Biochemist: The starting design is a 66-residue minibinder against small ribosomal subunit protein uS8.

Target: MAVTRRSRQVGGSHTDDTTRSVPLCSRETTLFPNRAARPSSFLFPPYCRTGIMVRMNVLADALKSINNAEKRGKRQVLLRPCSKVIVRFLTVMMKHGYIGEFEIIDDHRAGKIVVNLTGRLNKCGVISPRFDVQLKDLEKWQNNLLPSRQFGFIVLTTSAGIMDHEEARRKHTGGKILGFFF

Starting binder: DDDDDDDDDEAMFEFLKRLFKFMKKEGYNKEYIMEFFKEQAQFFARQGNIRLARMVIKLMLEFLQQ

Backbone model:
């Protein structure tokens, strides 16, 4: 069998990575076979321990305070700390008239927010934003998640920020479900 | 105070049940649904809302039996 096998095997040595250098920290560092000698951040992605979960816990606490204050018939509620996520969520609720205006108080710490309550808010809540919703599916989500088409809003976190589902439709963007109010 | 927390937990759980039913109806993968609700249960547990976290876990366990 005079095989031209050499011609079939030639490609192996010529396919070496003449590739340009790629950012090494993004791909090739994942090839570590042993965990004991690697940096801990490599074994524990930072998004699993920080950021999203902590910020959403602060938002969840704030919304719980609002729910409790509304059920007790209070006209105001004090929230702390002040965070960008809380302010944006409150802004969406205020735009639709579910809460009154709010004031941010600089106490040279994490800040405070005083929210005026109108009695129109029944419930608000937040979930972990893990599920992507495409624009084309947004109406289906609205119809299935809200108690009525006339009342309530789904709040999304998108690349363009936190907004309700109506604004997301106008901006032609999808996002992850963050919460609701009605 | 316990009654107030129950109402809030009930509203959130109803929202999550609607989300769960919708994900099943749309044909989402069973493992994807389970991972999503596992994340939600952890999220509520970290807030100290163990009651809601247990309600979500109970829903997940019922789904596993199907």
């Amino acid at each position: 069998m005079a095989v031209t096998r050499r011609s079939r095997q030639v490609g192996g040595s010529h396919t070496d990575d003449t590739t340009r250098s790629v950012p090494l920290c993004s791909r090739e560092t994942t090839l570590f076979p042993n965990r004991a000698a690697r940096p801990s951040s490599f074994l524990f992605p930072p998004y699993c321990r920080t950021g999203i979960m902590v910020r959403m816990n602060v938002l969840a606490d704030a919304l719980k305070s609002i729910n409790n204050a509304e059920k007790r018939g209070k006209r105001q509620v004090l929230l702390r700390p002040c965070s960008k996520v809380i302010v944006r969520f409150l802004t969406v609720m205020m735009k639709h008239g579910y809460i009154g205006e709010f004031e941010i108080i600089d106490d040279h710490r994490a800040g405070k927010i005083v929210v005026n309550l109108t009695g129109r808010l029944n419930k608000c809540g937040v979930i972990s934003p893990r599920f992507d919703v495409q624009l084309k599916d947004l109406e289906k989500w609205q119809n299935n998640l809200l108690p009525s088409r006339q009342f309530g809003f789904i709040v999304l976190t998108t690349s363009a920020g936190i907004m309700d589902h109506e604004e997301a439709r106008r901006k032609h963007t999808g996002g992850k479900i963050l919460g609701f109010f009605f | 105070d316990d009654d107030d927390d129950d109402d809030d937990d009930e509203a959130m759980f109803e929202f999550l049940k609607r989300l769960f039913k919708f994900m099943k109806k749309e044909g989402y993968n069973k493992e994807y649904i389970m991972e999503f609700f596992k994340e939600q249960a952890q999220f509520f547990a970290r807030q100290g809302n163990i009651r809601l976290a247990r309600m979500v876990i109970k829903l997940m366990l019922e789904f596993l039996q199907q």

How does it sit?

Structural biologist: Its first two helices form most of the interface. In helix 1, Met12, Phe15, Leu19 and Phe22 cover a target surface that includes Ile127, Trp141, Leu145 and Phe180. Helix 2 follows the target's loop around Ser128 and Phe131, while the acidic N-terminus meets basic target residues. All structures and binding effects here are computed, and none has been tested experimentally.

Biochemist: With that design as the reference, what does D9N do?

Structural biologist: The binder's Asp9, in helix 1, has no consistent contact with the target. Predicted affinity rises, and this candidate becomes the reference. Asn9 has no regular partner either, so the contacts don't explain the gain. Removing a charge from such an acidic stretch may ease repulsion within the binder.

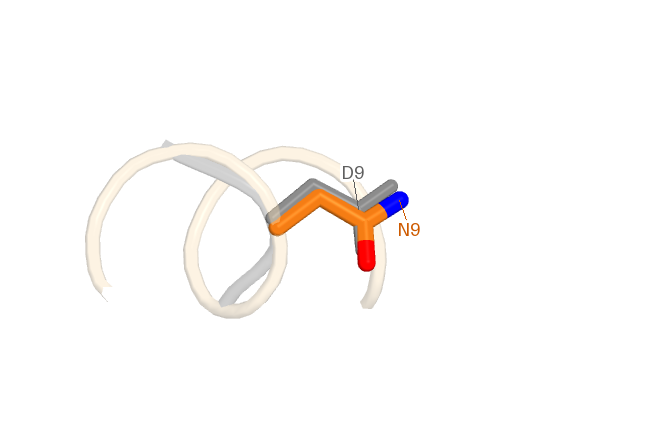
D9N, with the old side chain gray and the new one orange; target residues, blue in close-ups, are too distant to appear here. The close-ups each come from a single predicted structure, whose polar contacts are dashed; the description keeps to bonds found in a majority of the models.

Biochemist: What about E26L?

Structural biologist: Glu26, in helix 1, forms a salt bridge with the target's Lys140. Predicted binding is about the same, so the reference stands. Leu26 rests against target Trp141, and binder Arg18 gains contact with target Pro147. The new packing may offset the lost charge pair.

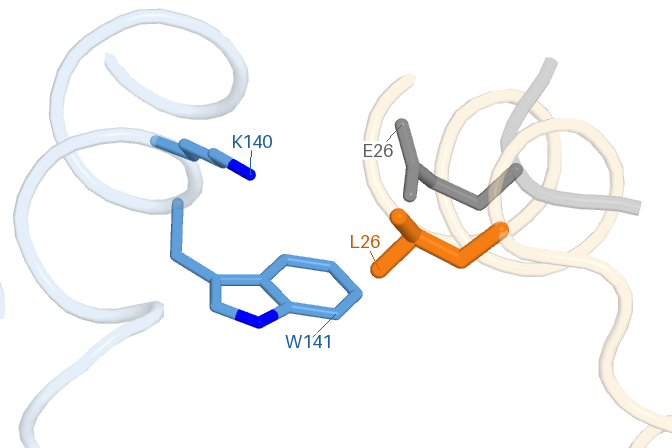
E26L with target Lys140 and Trp141.

Biochemist: And F44W?

Structural biologist: Phe44, in helix 2, only grazes the target's Val126 and Ile127. Predicted affinity falls sharply, and the mutation is dropped. The candidate cannot be placed reliably on the target, so its contacts are unknown. The larger ring may disturb the binder's own packing.

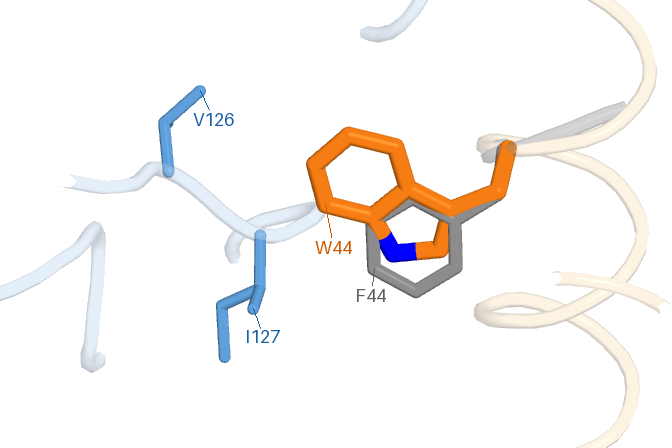
F44W laid onto the earlier design's pose, with target Val126 and Ile127.

Biochemist: What happens with Y28R?

Structural biologist: Tyr28, in the loop after helix 1, lies against the target's Phe131. The modelled interaction gets much weaker, so tyrosine stays. No trustworthy bound arrangement emerges, but a flexible, charged side chain is plausibly a poor substitute for a ring beside an aromatic partner.

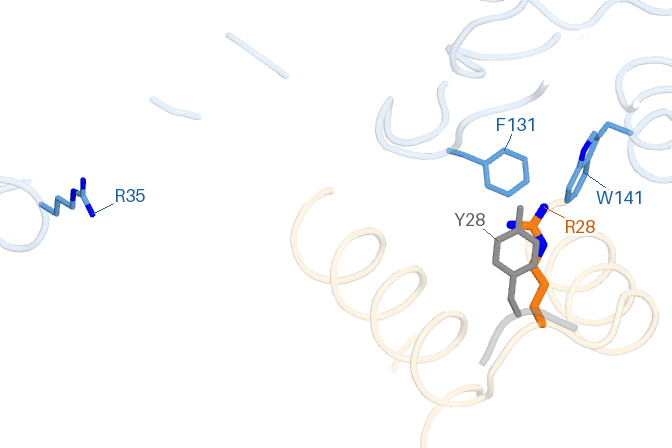
Y28R with target Arg35, Phe131 and Trp141.

Biochemist: How does D7E fare?

Structural biologist: In the reference, Asp7 of helix 1 makes a salt bridge with target Lys123. Predicted affinity hardly moves, and the reference is kept. Glu7 preserves the bridge and adds packing against that lysine. Elsewhere, binder Arg18 reaches target Pro147, while binder Asp4 loses a bridge to target Arg72. Either acid seems to serve at position 7.

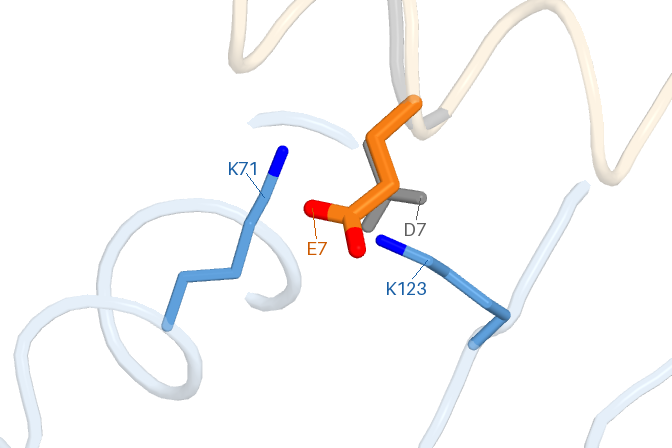
D7E with target Lys71 and Lys123.

Biochemist: What does Q40N do?

Structural biologist: Gln40, in helix 2, sits against the target's Ser128 and hydrogen-bonds to its backbone. Predicted binding is weaker, so glutamine remains. Asn40 keeps the hydrogen bond but loses the packing, although binder Phe43 picks up target Asn57. Glutamine's extra methylene probably gives a closer fit to this loop.

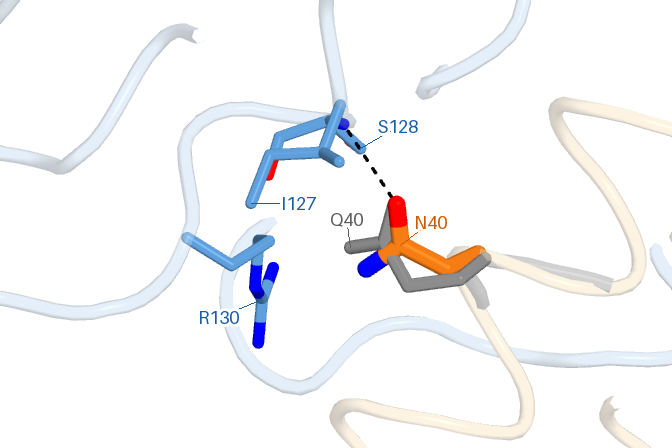
Q40N with target Ile127, Ser128 and Arg130.

Biochemist: And Y28L?

Structural biologist: This replaces the loop tyrosine that meets target Phe131 with an aliphatic residue. Predicted affinity falls steeply, and the candidate is set aside. Its placement is too uncertain to read contacts from. Since neither arginine nor leucine substitutes, hydrophobicity alone seems insufficient, and tyrosine's ring or hydroxyl may be needed.

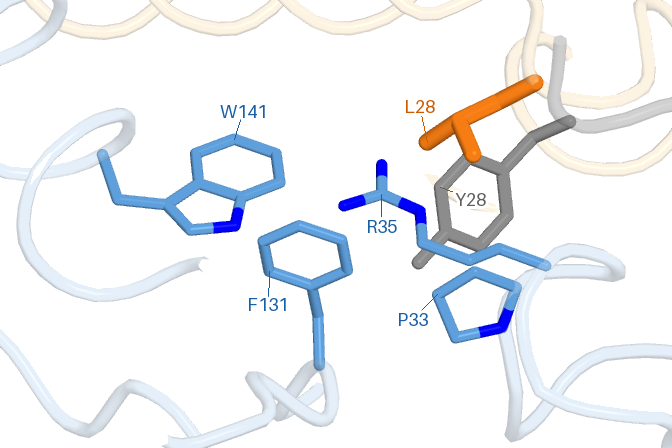
Y28L with target Pro33, Arg35, Phe131 and Trp141.

Biochemist: What comes of L19M?

Structural biologist: In the reference, Leu19 of helix 1 touches the target's Phe131, Trp141 and Leu145. The modelled interaction gets stronger, and L19M joins D9N in the reference. Met19 retains Phe131 and Leu145 but trades Trp141 for Ile127. Its longer, unbranched chain probably fits this hydrophobic patch more comfortably.

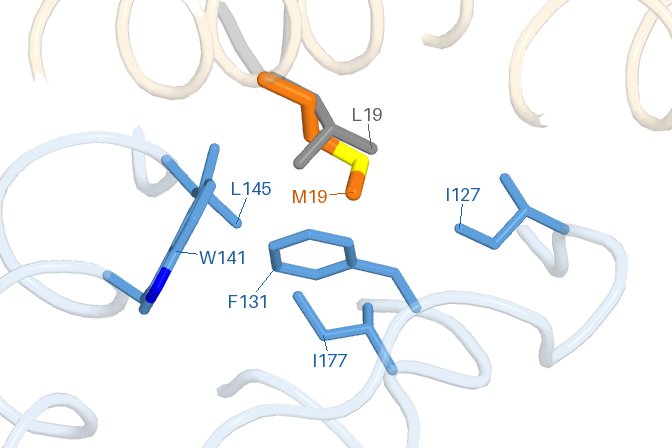
L19M with target Ile127, Phe131, Trp141, Leu145 and Ile177.

Biochemist: How does F44W behave with Met19 in place?

Structural biologist: Phe44 still just brushes target Val126 and Ile127. Predicted binding is far weaker, so phenylalanine stays. Trp44 makes only a glancing contact with Val126. Target Ile127 loses binder Phe43 and gains binder Phe15, while binder Gln47 reaches target Asn57. That rearrangement suggests the bulky indole displaces its neighbours, which could account for both tryptophan candidates.

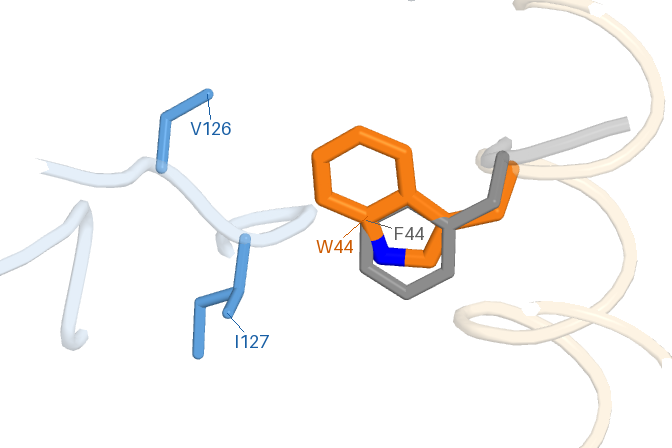
F44W with target Val126 and Ile127.

Biochemist: What about F22M?

Structural biologist: Phe22, in helix 1, lies against the target's Lys140, Trp141 and Asn144. Predicted affinity rises, so the reference now carries D9N, L19M and F22M. Met22 keeps the same partners, while binder Phe15 gains target Ile154 and binder Glu26 adds packing against Lys140. A flexible chain in place of a rigid ring may let the helix settle more snugly.

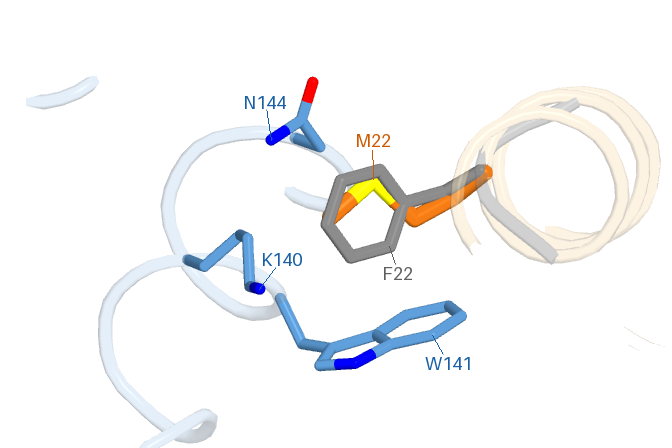
F22M with target Lys140, Trp141 and Asn144.

Biochemist: And D7E on this reference?

Structural biologist: Asp7 still pairs with target Lys123. The modelled interaction is essentially unchanged, and aspartate is retained. Glu7 again holds the salt bridge and leans on the lysine, suggesting that side-chain length matters little here.

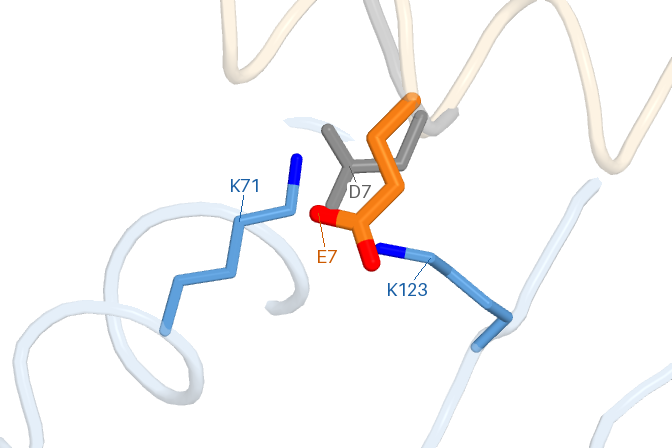
D7E with target Lys71 and Lys123, the old binder laid onto the new pose.

Biochemist: What does I50L change?

Structural biologist: Ile50, in helix 3, has no lasting contact with the target. Predicted affinity stays level, and the mutation is not kept. Leu50 finds no partner either, as one might expect of a conservative swap outside the interface.

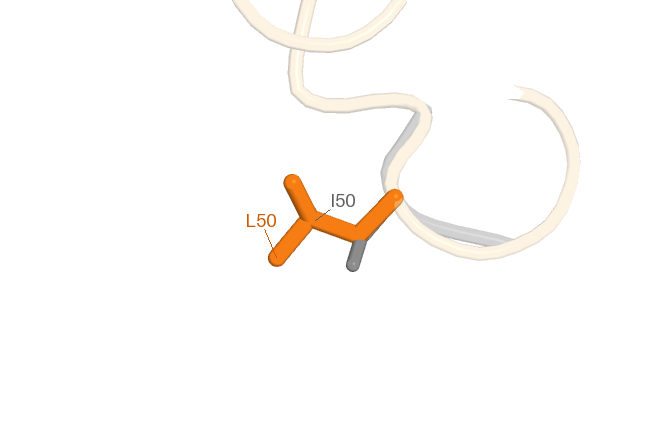
I50L, with no target residue near enough to draw.

Biochemist: How about D4Y?

Structural biologist: Asp4, in the N-terminal tail, has no regular target partner in this reference. There is little change in predicted binding, so the reference holds. Tyr4 lies against target Lys64, and binder Asp5 gains packing and a salt bridge with target Lys71. Contacts from a presumably mobile tail may barely repay the cost of ordering it.

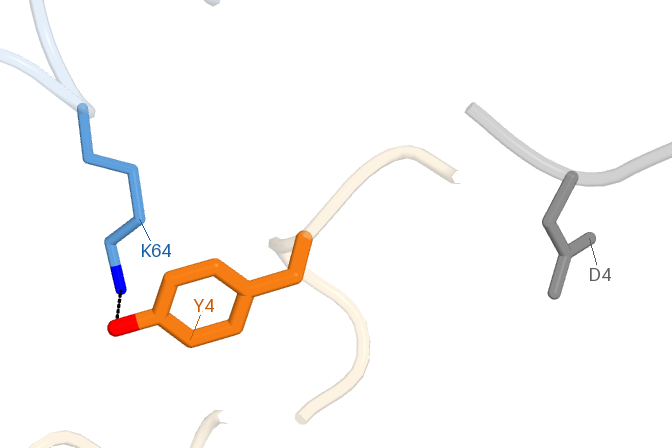
D4Y with target Lys64, the old binder laid onto the new pose.

Biochemist: What happens with M23V?

Structural biologist: Met23, in helix 1, rests on the target's Phe131. The modelled interaction gets weaker, and methionine stays. Val23 touches both Phe131 and Trp141, and binder Glu39 and Phe43 gain target Met53 and Asn57, respectively. However, binder Glu26 loses its packing against target Lys140. Short, beta-branched valine suits helices less well and may shift this one, despite the added contacts.

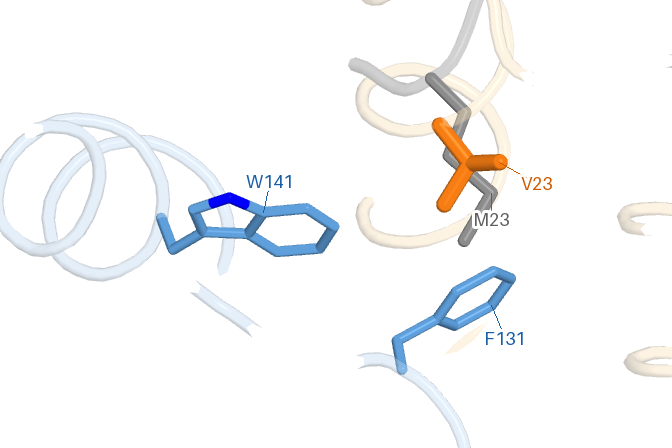
M23V with target Phe131 and Trp141.

Biochemist: And Q42E?

Structural biologist: Gln42, in helix 2, makes no persistent target contact. Predicted affinity is about the same, leaving the reference as it is. Glu42 forms a salt bridge with target Arg49, but an exposed charge pair probably gains little over interacting with water.

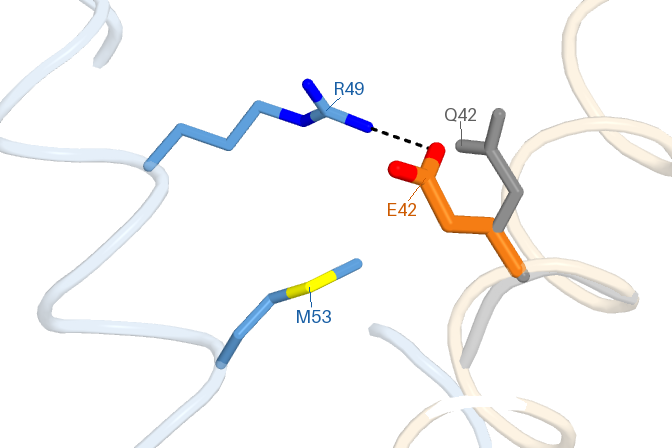
Q42E with target Arg49 and Met53.

Biochemist: What does D1G do?

Structural biologist: Asp1, at the tip of the tail, has no stable partner in this reference. Predicted binding is neither clearly stronger nor weaker, so the mutation is left out. Gly1 only skims target Arg72, consistent with a loose end that contributes little.

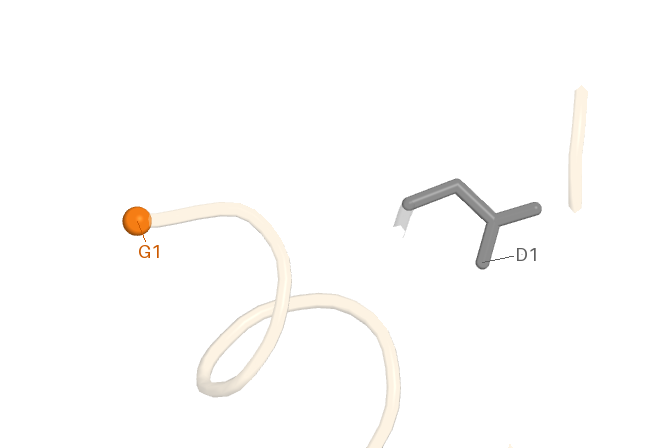
D1G, the old binder laid onto the new pose, with no target residue near enough to draw.

Biochemist: Which design is best overall?

Structural biologist: The one carrying D9N, L19M and F22M. Its predicted binding is far stronger than the starting design's, and its interface is modelled with confidence.

Final binder: DDDDDDDDNEAMFEFLKRMFKMMKKEGYNKEYIMEFFKEQAQFFARQGNIRLARMVIKLMLEFLQQ

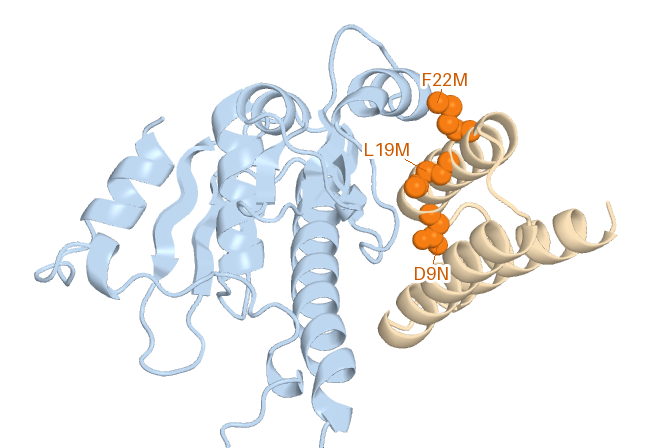
The final complex, with the target pale blue, the binder pale orange and the side chains from D9N, L19M and F22M as orange spheres.

Biochemist: So what does this target want from a binder?

Structural biologist: The predictions favor a hydrophobic face on helix 1. Binder Met12 and Phe15 cover the area around target Phe180, and flexible methionines at 19 and 22 suit the surface around target Ile127, Trp141 and Leu145. Binder Met23, Tyr28, Tyr32 and Phe36 surround target Phe131, while binder Phe43 covers target Met53, Met56 and Val126. Of these, positions 12, 15, 32, 36 and 43 are supported by modelled contacts alone, since no candidate varies them.

Among polar positions, they favor glutamine at 40 against target Ser128 and neutral asparagine at 9. Binder acids at 7, 8, 26 and 39 pair with the target's Lys71, Lys123, Arg130 and Lys140, though leucine does about as well at 26.

They argue against arginine or leucine at 28, tryptophan at 44, valine at 23 and asparagine at 40. Extra contacts from the tail or a peripheral salt bridge bring no clear predicted gain, so the fit of the central hydrophobic side chains appears to matter more.